# A nanobody interface on a fish ubiquitin-like protein

The target was a ubiquitin-like domain-containing protein from the fish group Percomorphaceae, and the sequence used may cover only one domain.

Target sequence: MGKIYQVVVHGLRGEKMVVDLCNTDEQFKNMTVLQLKEKIGERLPETTGEDALRLIFTDKMLDGNDGLLSVYGIQHMSVIHMVVKVPGGLTA

Starting nanobody (VHH): QVQLVESGGGLVQAGGSLRLSCAASGITSSIDNIGWYRQAPGKERELVAGIIIYDGFTYYADSVKGRFTISRDNAKNTVYLQMNSLKPEDTAVYYCAASVYGETLKGYWGQGTQVTVSS

In silico complex, binder last:
Amino acid sequence: MGKIYQVVVHGLRGEKMVVDLCNTDEQFKNMTVLQLKEKIGERLPETTGEDALRLIFTDKMLDGNDGLLSVYGIQHMSVIHMVVKVPGGLTA
Amino acid sequence: QVQLVESGGGLVQAGGSLRLSCAASGITSSIDNIGWYRQAPGKERELVAGIIIYDGFTYYADSVKGRFTISRDNAKNTVYLQMNSLKPEDTAVYYCAASVYGETLKGYWGQGTQVTVSS
């Protein structure tokens, strides 16, 4: 029986979604923030791309796409907060 | 529609403090996330701090952690940024910005308030 690594993603309105990441320790050790964003993006409407996501784990923003999840301390069933970046800049 | 108005900017010596306010008006019940951004001359606009309205979860850029605190009034129409231990590199125009449910392609931005930190 393979081990499955998952995280729980919290949306802006209290939505919770369990996202499957991978099924080996080696895959998880090498998983990056970009790959996490891609997995989350598979569960979102097509108009929300991974470059529009800001992910937060505990008090850490996951801003470096090449950063490893394990280095941030993310584990199986860790809770990730997801916000969509505010687009634009001069409209008000 | 949502309108955002910042206030509280000014000139302050390094080591000092300022408190910025962001007053929201219009259809504010649809705001999901509100945050503070800043833009220094010649640099790109960067996130400083944000708050998720639903549960009050706050998040910060590494450069301001431990020095800045974002908070929200219980009335839910005003968000604050308390800036302590200010440094010259915090000098920027500070913007309040909000995302609205169902409008992922549209952001609401205030006019900005200047913060200048002298050495």

The site ran across the target's strands, around Ile56, His81 and Val83, and onto loops carrying Leu12, Arg13 and Val86. Residues are numbered sequentially along each chain, not by an antibody scheme.

All structures and binding effects here were computed, and none was measured. Each candidate was made from the baseline, the best design up to that point, and compared with it.

## CDR3 and CDR2 along the strands and flanking loops

In the starting binder, Ser99Ala with Glu103Gly was predicted to boost binding. In CDR3, Ser99 had only grazed target Leu12 and Val86, whereas alanine settled against Val86, a suitable neighbour for a methyl group. Position 103 had no stable contact in either form. Binder Asn33 gained a hydrogen bond to the target's Val84 backbone, and binder Tyr37 and Tyr101 met target Val86 and Leu12, respectively. These gains may have outweighed the loss of polar links from binder Ser30 and Asp32 to target Arg13. Both swaps entered the baseline, their shares unresolved.

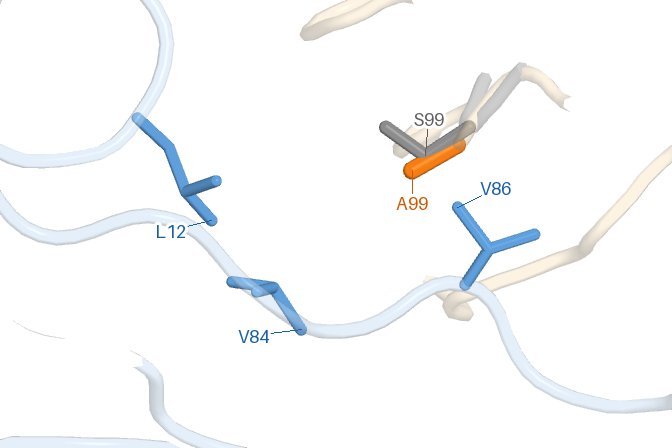
Ser99Ala beside target Leu12, Val84 and Val86, with the old side chain gray, the new one orange and target residues blue. These views use one predicted model apiece and draw its polar contacts as dashes; the discussion ignores those that don't recur across predictions.

With Tyr59Trp and Ala97Gly, the binder was expected to hold the target less avidly. In CDR2, tryptophan kept tyrosine's contacts with target Ile56 and Val83 and added Met61, while glycine in CDR3 gave up most of alanine's contact with target Val86. Either the bulkier ring or the missing methyl could have been responsible, and neither swap was kept.

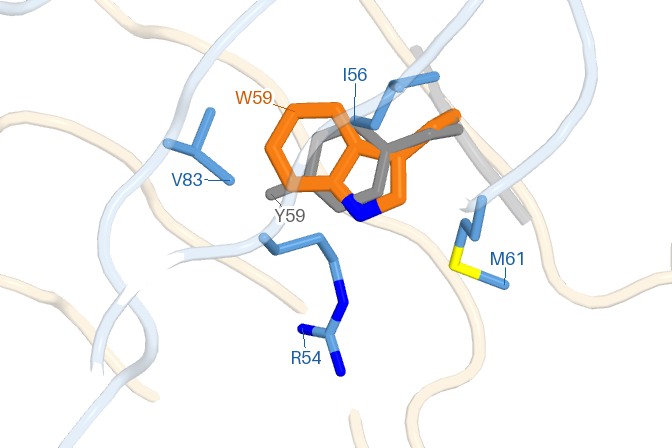
Tyr59Trp with target Arg54, Ile56, Met61 and Val83.

After Ile52Val and Tyr101Leu, the computed affinity was about the same. The shorter valine in CDR2 lost target His81 and only brushed Val83. In CDR3, leucine preserved both the contact with target Leu12 and the backbone hydrogen bond to Arg13, which suggested that neither needed an aromatic ring. Binder Lys65 gained a salt bridge to target Asp59, possibly offsetting the losses. The baseline stood.

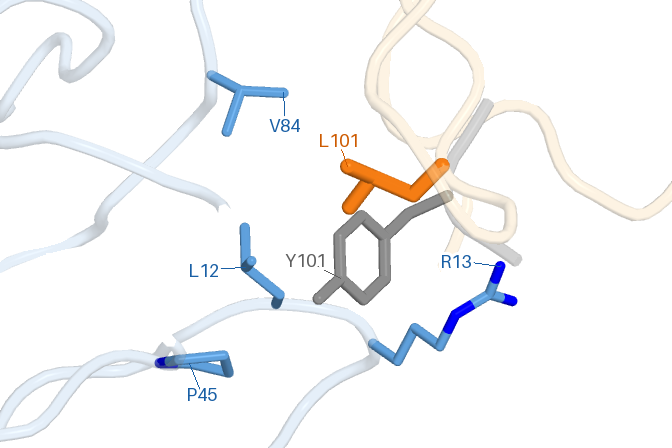
Tyr101Leu among target Leu12, Arg13, Pro45 and Val84.

## CDR1 and CDR3 around target Val84

Asn33Ile with Leu105Ile strengthened predicted binding. In CDR1, Asn33 had touched target Val83 and hydrogen-bonded to the Val84 backbone. Isoleucine instead lay against Leu12 and Val84, plausibly a better match for those nonpolar side chains. Position 105 in CDR3 contacted target Val84 and Pro87 both before and after. Binder Asp32 also recovered its salt bridge to target Arg13, and binder Tyr37 gained a hydrogen bond to the target's Val86 backbone. The swaps were not tested separately, and both were carried forward.

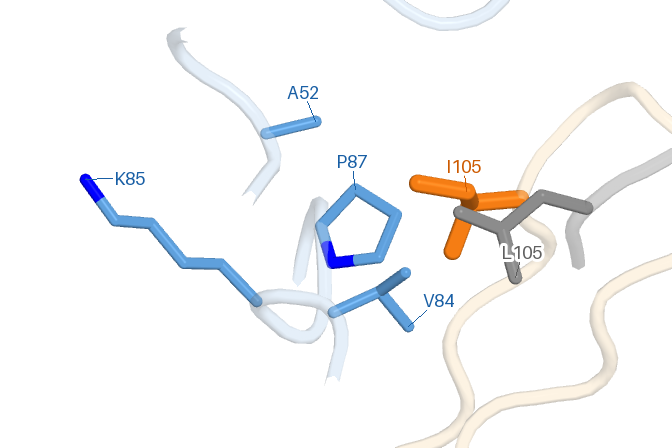
Leu105Ile near target Ala52, Val84, Lys85 and Pro87.

With Gly102Asp, the modelled binder bound more avidly. This CDR3 position made no lasting target contact as either residue, but its neighbour Tyr101 gained a contact with target Val84. Replacing a flexible glycine may have steadied the loop, although the contacts did not establish that. The swap joined the baseline.

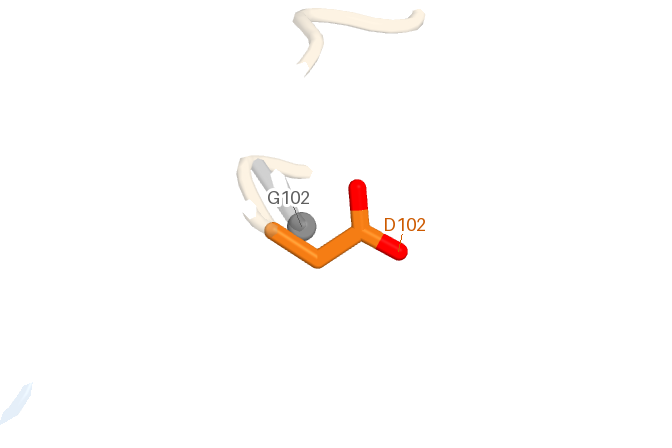
Gly102Asp, with no target residue close enough to be drawn.

## Target Leu12, Arg13 and the adjoining strands

After Ile33Thr and Ile52Met, the predicted affinity was far lower. The smaller, more polar threonine left target Leu12 and Val84 for Val83. Methionine kept Val83 and reached target Gly11 and His81, but it too let go of Leu12. Binder Asp32 traded its salt bridge with target Arg13 for a hydrogen bond to that residue's backbone. A looser hold on this loop was a likely cost, and the pair was dropped.

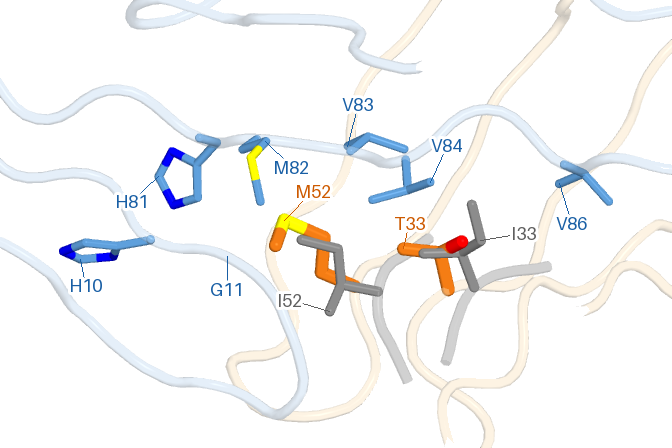
Ile52Met and Ile33Thr with target residues including Gly11, His81, Val83 and Val84.

On its own, Tyr59Met reduced computed binding. Methionine still lay against target Ile56 and Val83 and added Met61, but binder Ile33 slid from target Val84 to Val83, and binder Lys65 lost its salt bridge to target Asp59. A flexible chain may have supported this face less well than tyrosine's rigid ring. Tyrosine stayed.

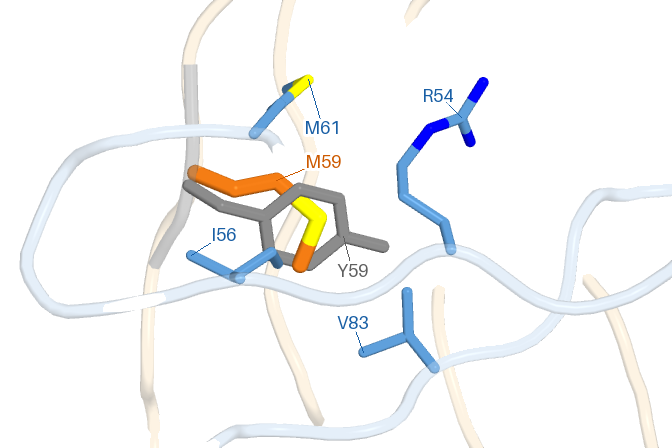
Tyr59Met facing target Arg54, Ile56, Met61 and Val83.

With Asp32Asn, the binder was predicted to bind far less avidly. Aspartate in CDR1 had rested against target Leu12 and paired with Arg13, whereas asparagine made only a hydrogen bond to the Leu12 backbone. Binder Ile33 and Tyr101 also lost target Val84. Because asparagine is nearly the same size as aspartate but neutral, this candidate pointed to the charge as the important feature. It was not adopted.

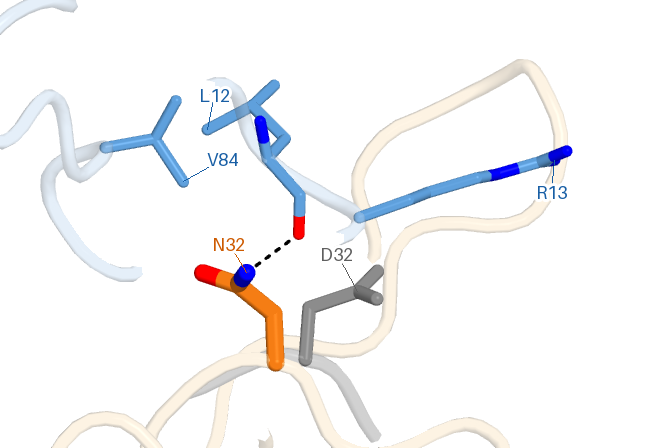
Asp32Asn beside target Leu12, Arg13 and Val84.

After Ile33Glu and Ile105Leu, the modelled affinity fell sharply. Glutamate only skimmed target Leu12, Val83 and Val84, and binder Tyr101 lost its contacts with Leu12 and Val84. Leucine, the original residue at 105, retained target Val84 and Pro87. The cost of putting a charge in a nonpolar patch seemed the likelier cause, though it was not isolated. Both isoleucines remained.

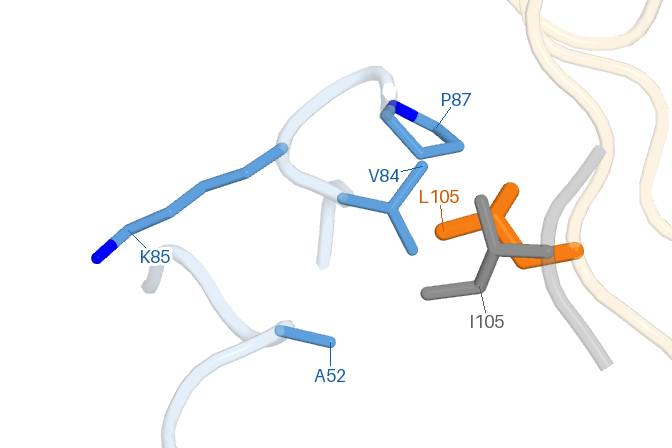
Ile105Leu with target Ala52, Val84, Lys85 and Pro87.

Together, Asp32Thr and Tyr54Trp greatly reduced predicted binding. Threonine lost the salt bridge to target Arg13 and most of the Leu12 contact. In CDR2, tryptophan kept target Gly14 but exchanged Arg13 for His10. Both positions thus released the arginine, which may explain the size of the drop. The candidate was set aside.

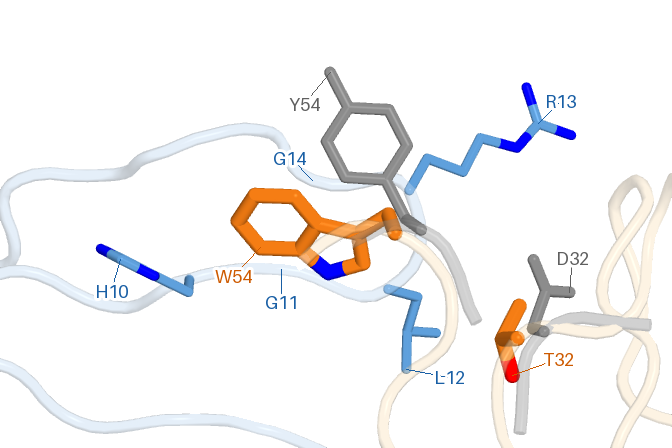
Tyr54Trp and Asp32Thr along the target stretch from His10 to Gly14.

With Ile33Trp and Gly103Thr, much less avid binding was expected. Tryptophan contacted target Val83 in place of Leu12 and Val84, perhaps because it was too large for isoleucine's niche, and binder Tyr37 came away from target Val86. In this baseline, the backbone of binder Gly103 hydrogen-bonded to target Thr47 and Thr48, whereas threonine scarcely reached Thr47. Either disruption could have mattered, and neither swap was retained.

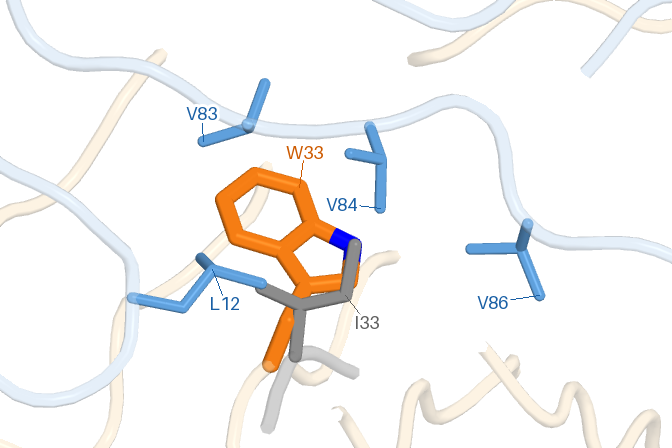
Ile33Trp among target Leu12, Val83, Val84 and Val86.

After Tyr54Trp and Tyr108Ile, the computed affinity was much lower. This time tryptophan kept both target Arg13 and Gly14, and position 108 in CDR3 lost only a glancing contact with target Val86. Those local changes explained little. Elsewhere, binder Ile33 moved from target Val84 to Val83, binder Tyr101 left Leu12 and the Lys65 salt bridge opened, suggesting a wider shift. The baseline was unchanged.

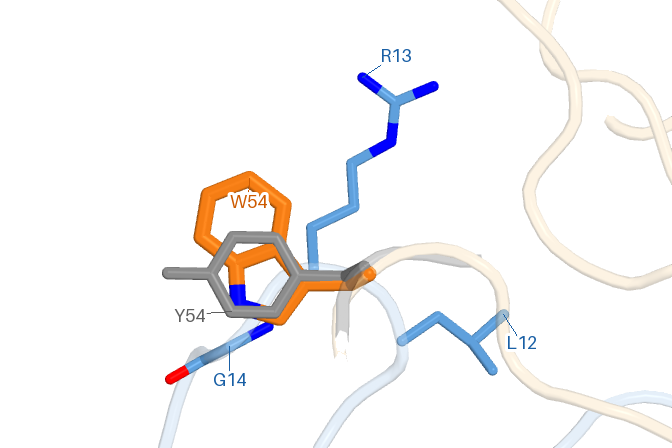
Tyr54Trp next to target Leu12, Arg13 and Gly14.

## CDR3 near target Thr47 and Pro87, with CDR1 and CDR2

In this binder, Gly103Arg left predicted binding essentially unaltered. Arginine kept the backbone hydrogen bond to target Thr47 and lost the one to Thr48, with no changes elsewhere. A contact made through the backbone could apparently accommodate a long side chain. With no clear gain, glycine stayed.

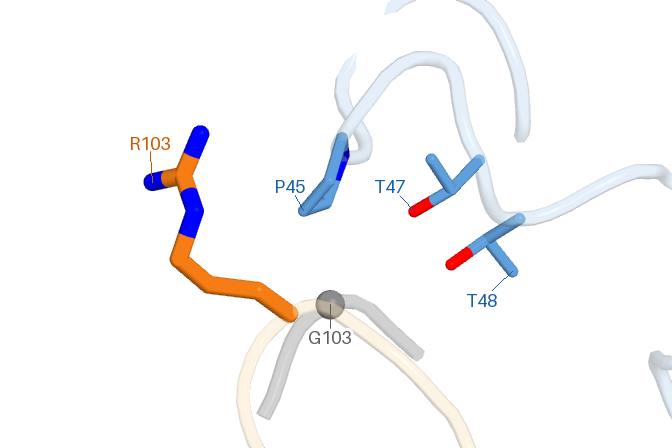
Gly103Arg near target Pro45, Thr47 and Thr48.

With Asp32Leu and Ile105Gly, the binder was modelled as far less avid. It could not be placed reliably on the target, so its new contacts were unknown. Chemically, leucine could not replace aspartate's salt bridge to target Arg13, and glycine had no side chain to cover target Val84 and Pro87. Both swaps were discarded.

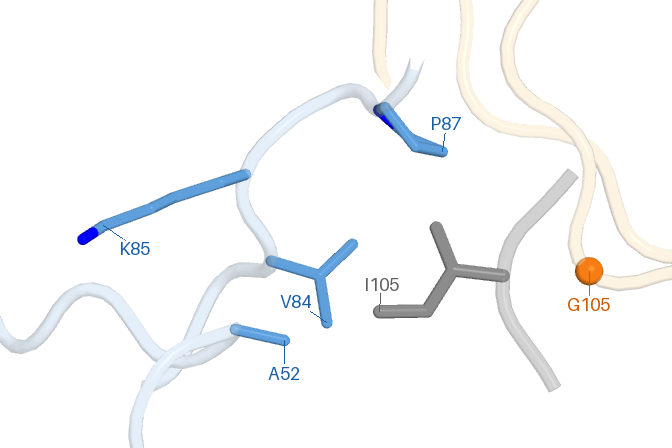
Ile105Gly, with the variant laid onto the earlier design's pose, beside target Ala52, Val84, Lys85 and Pro87.

After Tyr59Leu and Thr104Met, the expected affinity dropped steeply. Leucine kept target Ile56 but exchanged Val83 for Met61. In CDR3, methionine lost threonine's contact with target Thr47, while nearby binder Tyr101 and Gly103 each lost an interaction with target Thr48. Separate parts of the interface seemed to have loosened at once, and the pair was not kept.

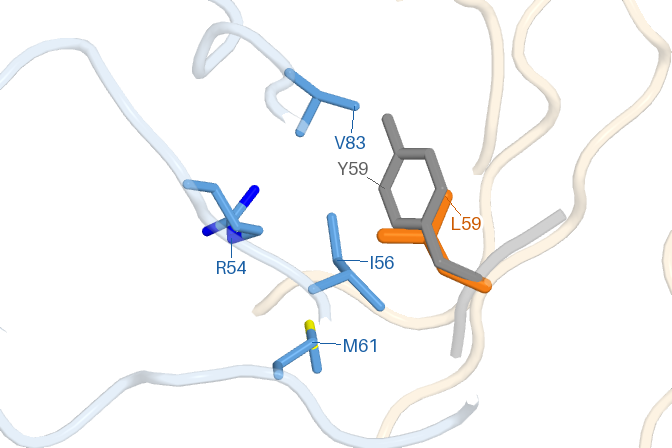
Tyr59Leu alongside target Arg54, Ile56, Met61 and Val83.

Tyr59Phe with Gly103Ala strongly reduced modelled binding. Phenylalanine, lacking only tyrosine's hydroxyl, preserved the contacts with target Ile56 and Val83. Alanine lost glycine's backbone bonds to target Thr47 and Thr48, and binder Thr104 also left Thr47. A change in CDR3 shape was plausible, but arginine had been tolerated at 103, so glycine was not strictly required and the missing hydroxyl could not be ruled out. The baseline held.

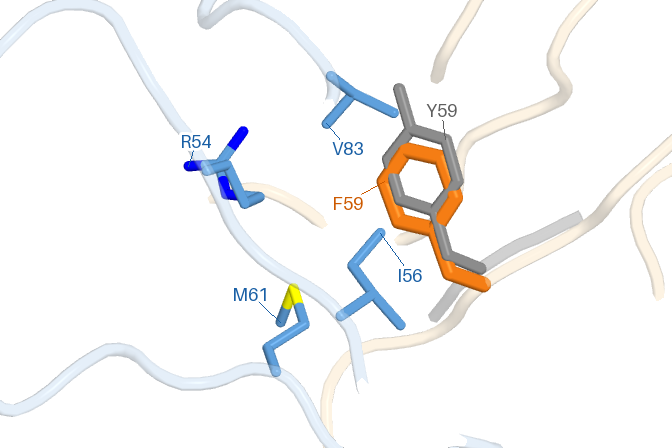
Tyr59Phe with target Arg54, Ile56, Met61 and Val83.

With Asp32Thr and Gly107Ala, the binder was predicted to grip the target far less well. Alanine in CDR3 made firmer contact with target Pro87 than glycine had, but threonine only brushed target Leu12 and Arg13. A new hydrogen bond from binder Asp55 to target His81 did not appear to compensate. The result fitted the other candidates that removed the charge at 32, and neither swap was carried forward.

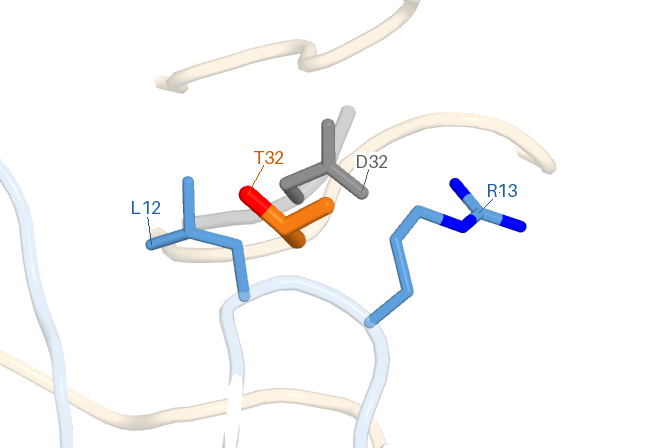
Asp32Thr beside target Leu12 and Arg13.

## The whole interface

The best design carried Asn33Ile, Ser99Ala, Gly102Asp, Glu103Gly and Leu105Ile. It was predicted to bind far better than the starting nanobody, and its interface was modelled with confidence.

Final sequence: QVQLVESGGGLVQAGGSLRLSCAASGITSSIDIIGWYRQAPGKERELVAGIIIYDGFTYYADSVKGRFTISRDNAKNTVYLQMNSLKPEDTAVYYCAAAVYDGTIKGYWGQGTQVTVSS

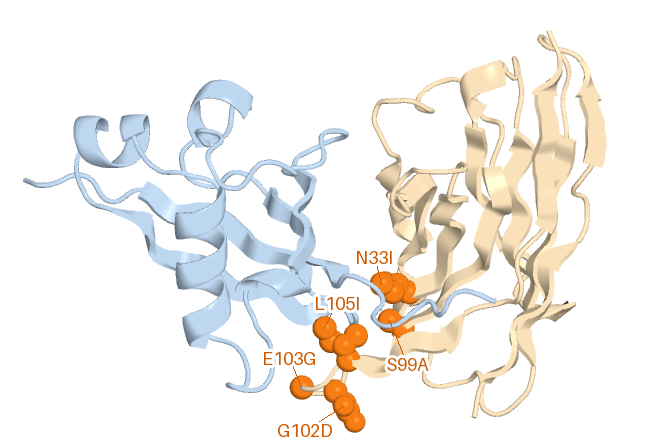
The final complex, with the target pale blue, the binder pale orange and side chains that differ from the start as orange spheres.

The predictions favored a negative charge beside a medium-sized hydrophobic residue in CDR1: binder Asp32 paired with target Arg13, and binder Ile33 lay against target Leu12 and Val84. Every candidate that replaced Asp32 fared far worse. So did those replacing Ile33 with threonine, glutamate or tryptophan, although each carried a second swap. Ile33 slipping from Val84 to Val83 often accompanied weaker predicted binding.

In CDR2, the predictions favored tyrosine at 59 over target Ile56 and Val83, and reaching Met61 from there never came with an improvement. Binder Ile52, Tyr54 and Phe57 supplied further nonpolar and aromatic contacts. Framework Tyr37, Arg45 and Trp109 hydrogen-bonded to the target backbone from Val86 to Gly89, while Leu47 covered target Arg54 and Met61 and Lys65 paired with Asp59, though none of these framework residues was varied.

In CDR3, the favored combination was small alanines at 97 and 99, a large hydrophobic side chain at 101, aspartate at 102 and isoleucine at 105 against target Val84 and Pro87. Position 103 did best with residues that kept its backbone bonded to target Thr47, as glycine and arginine did. The changes to avoid, on these predictions, were neutralizing position 32, placing polarity or great bulk at 33, replacing Tyr59 and pulling CDR3 away from the target's Thr47 loop.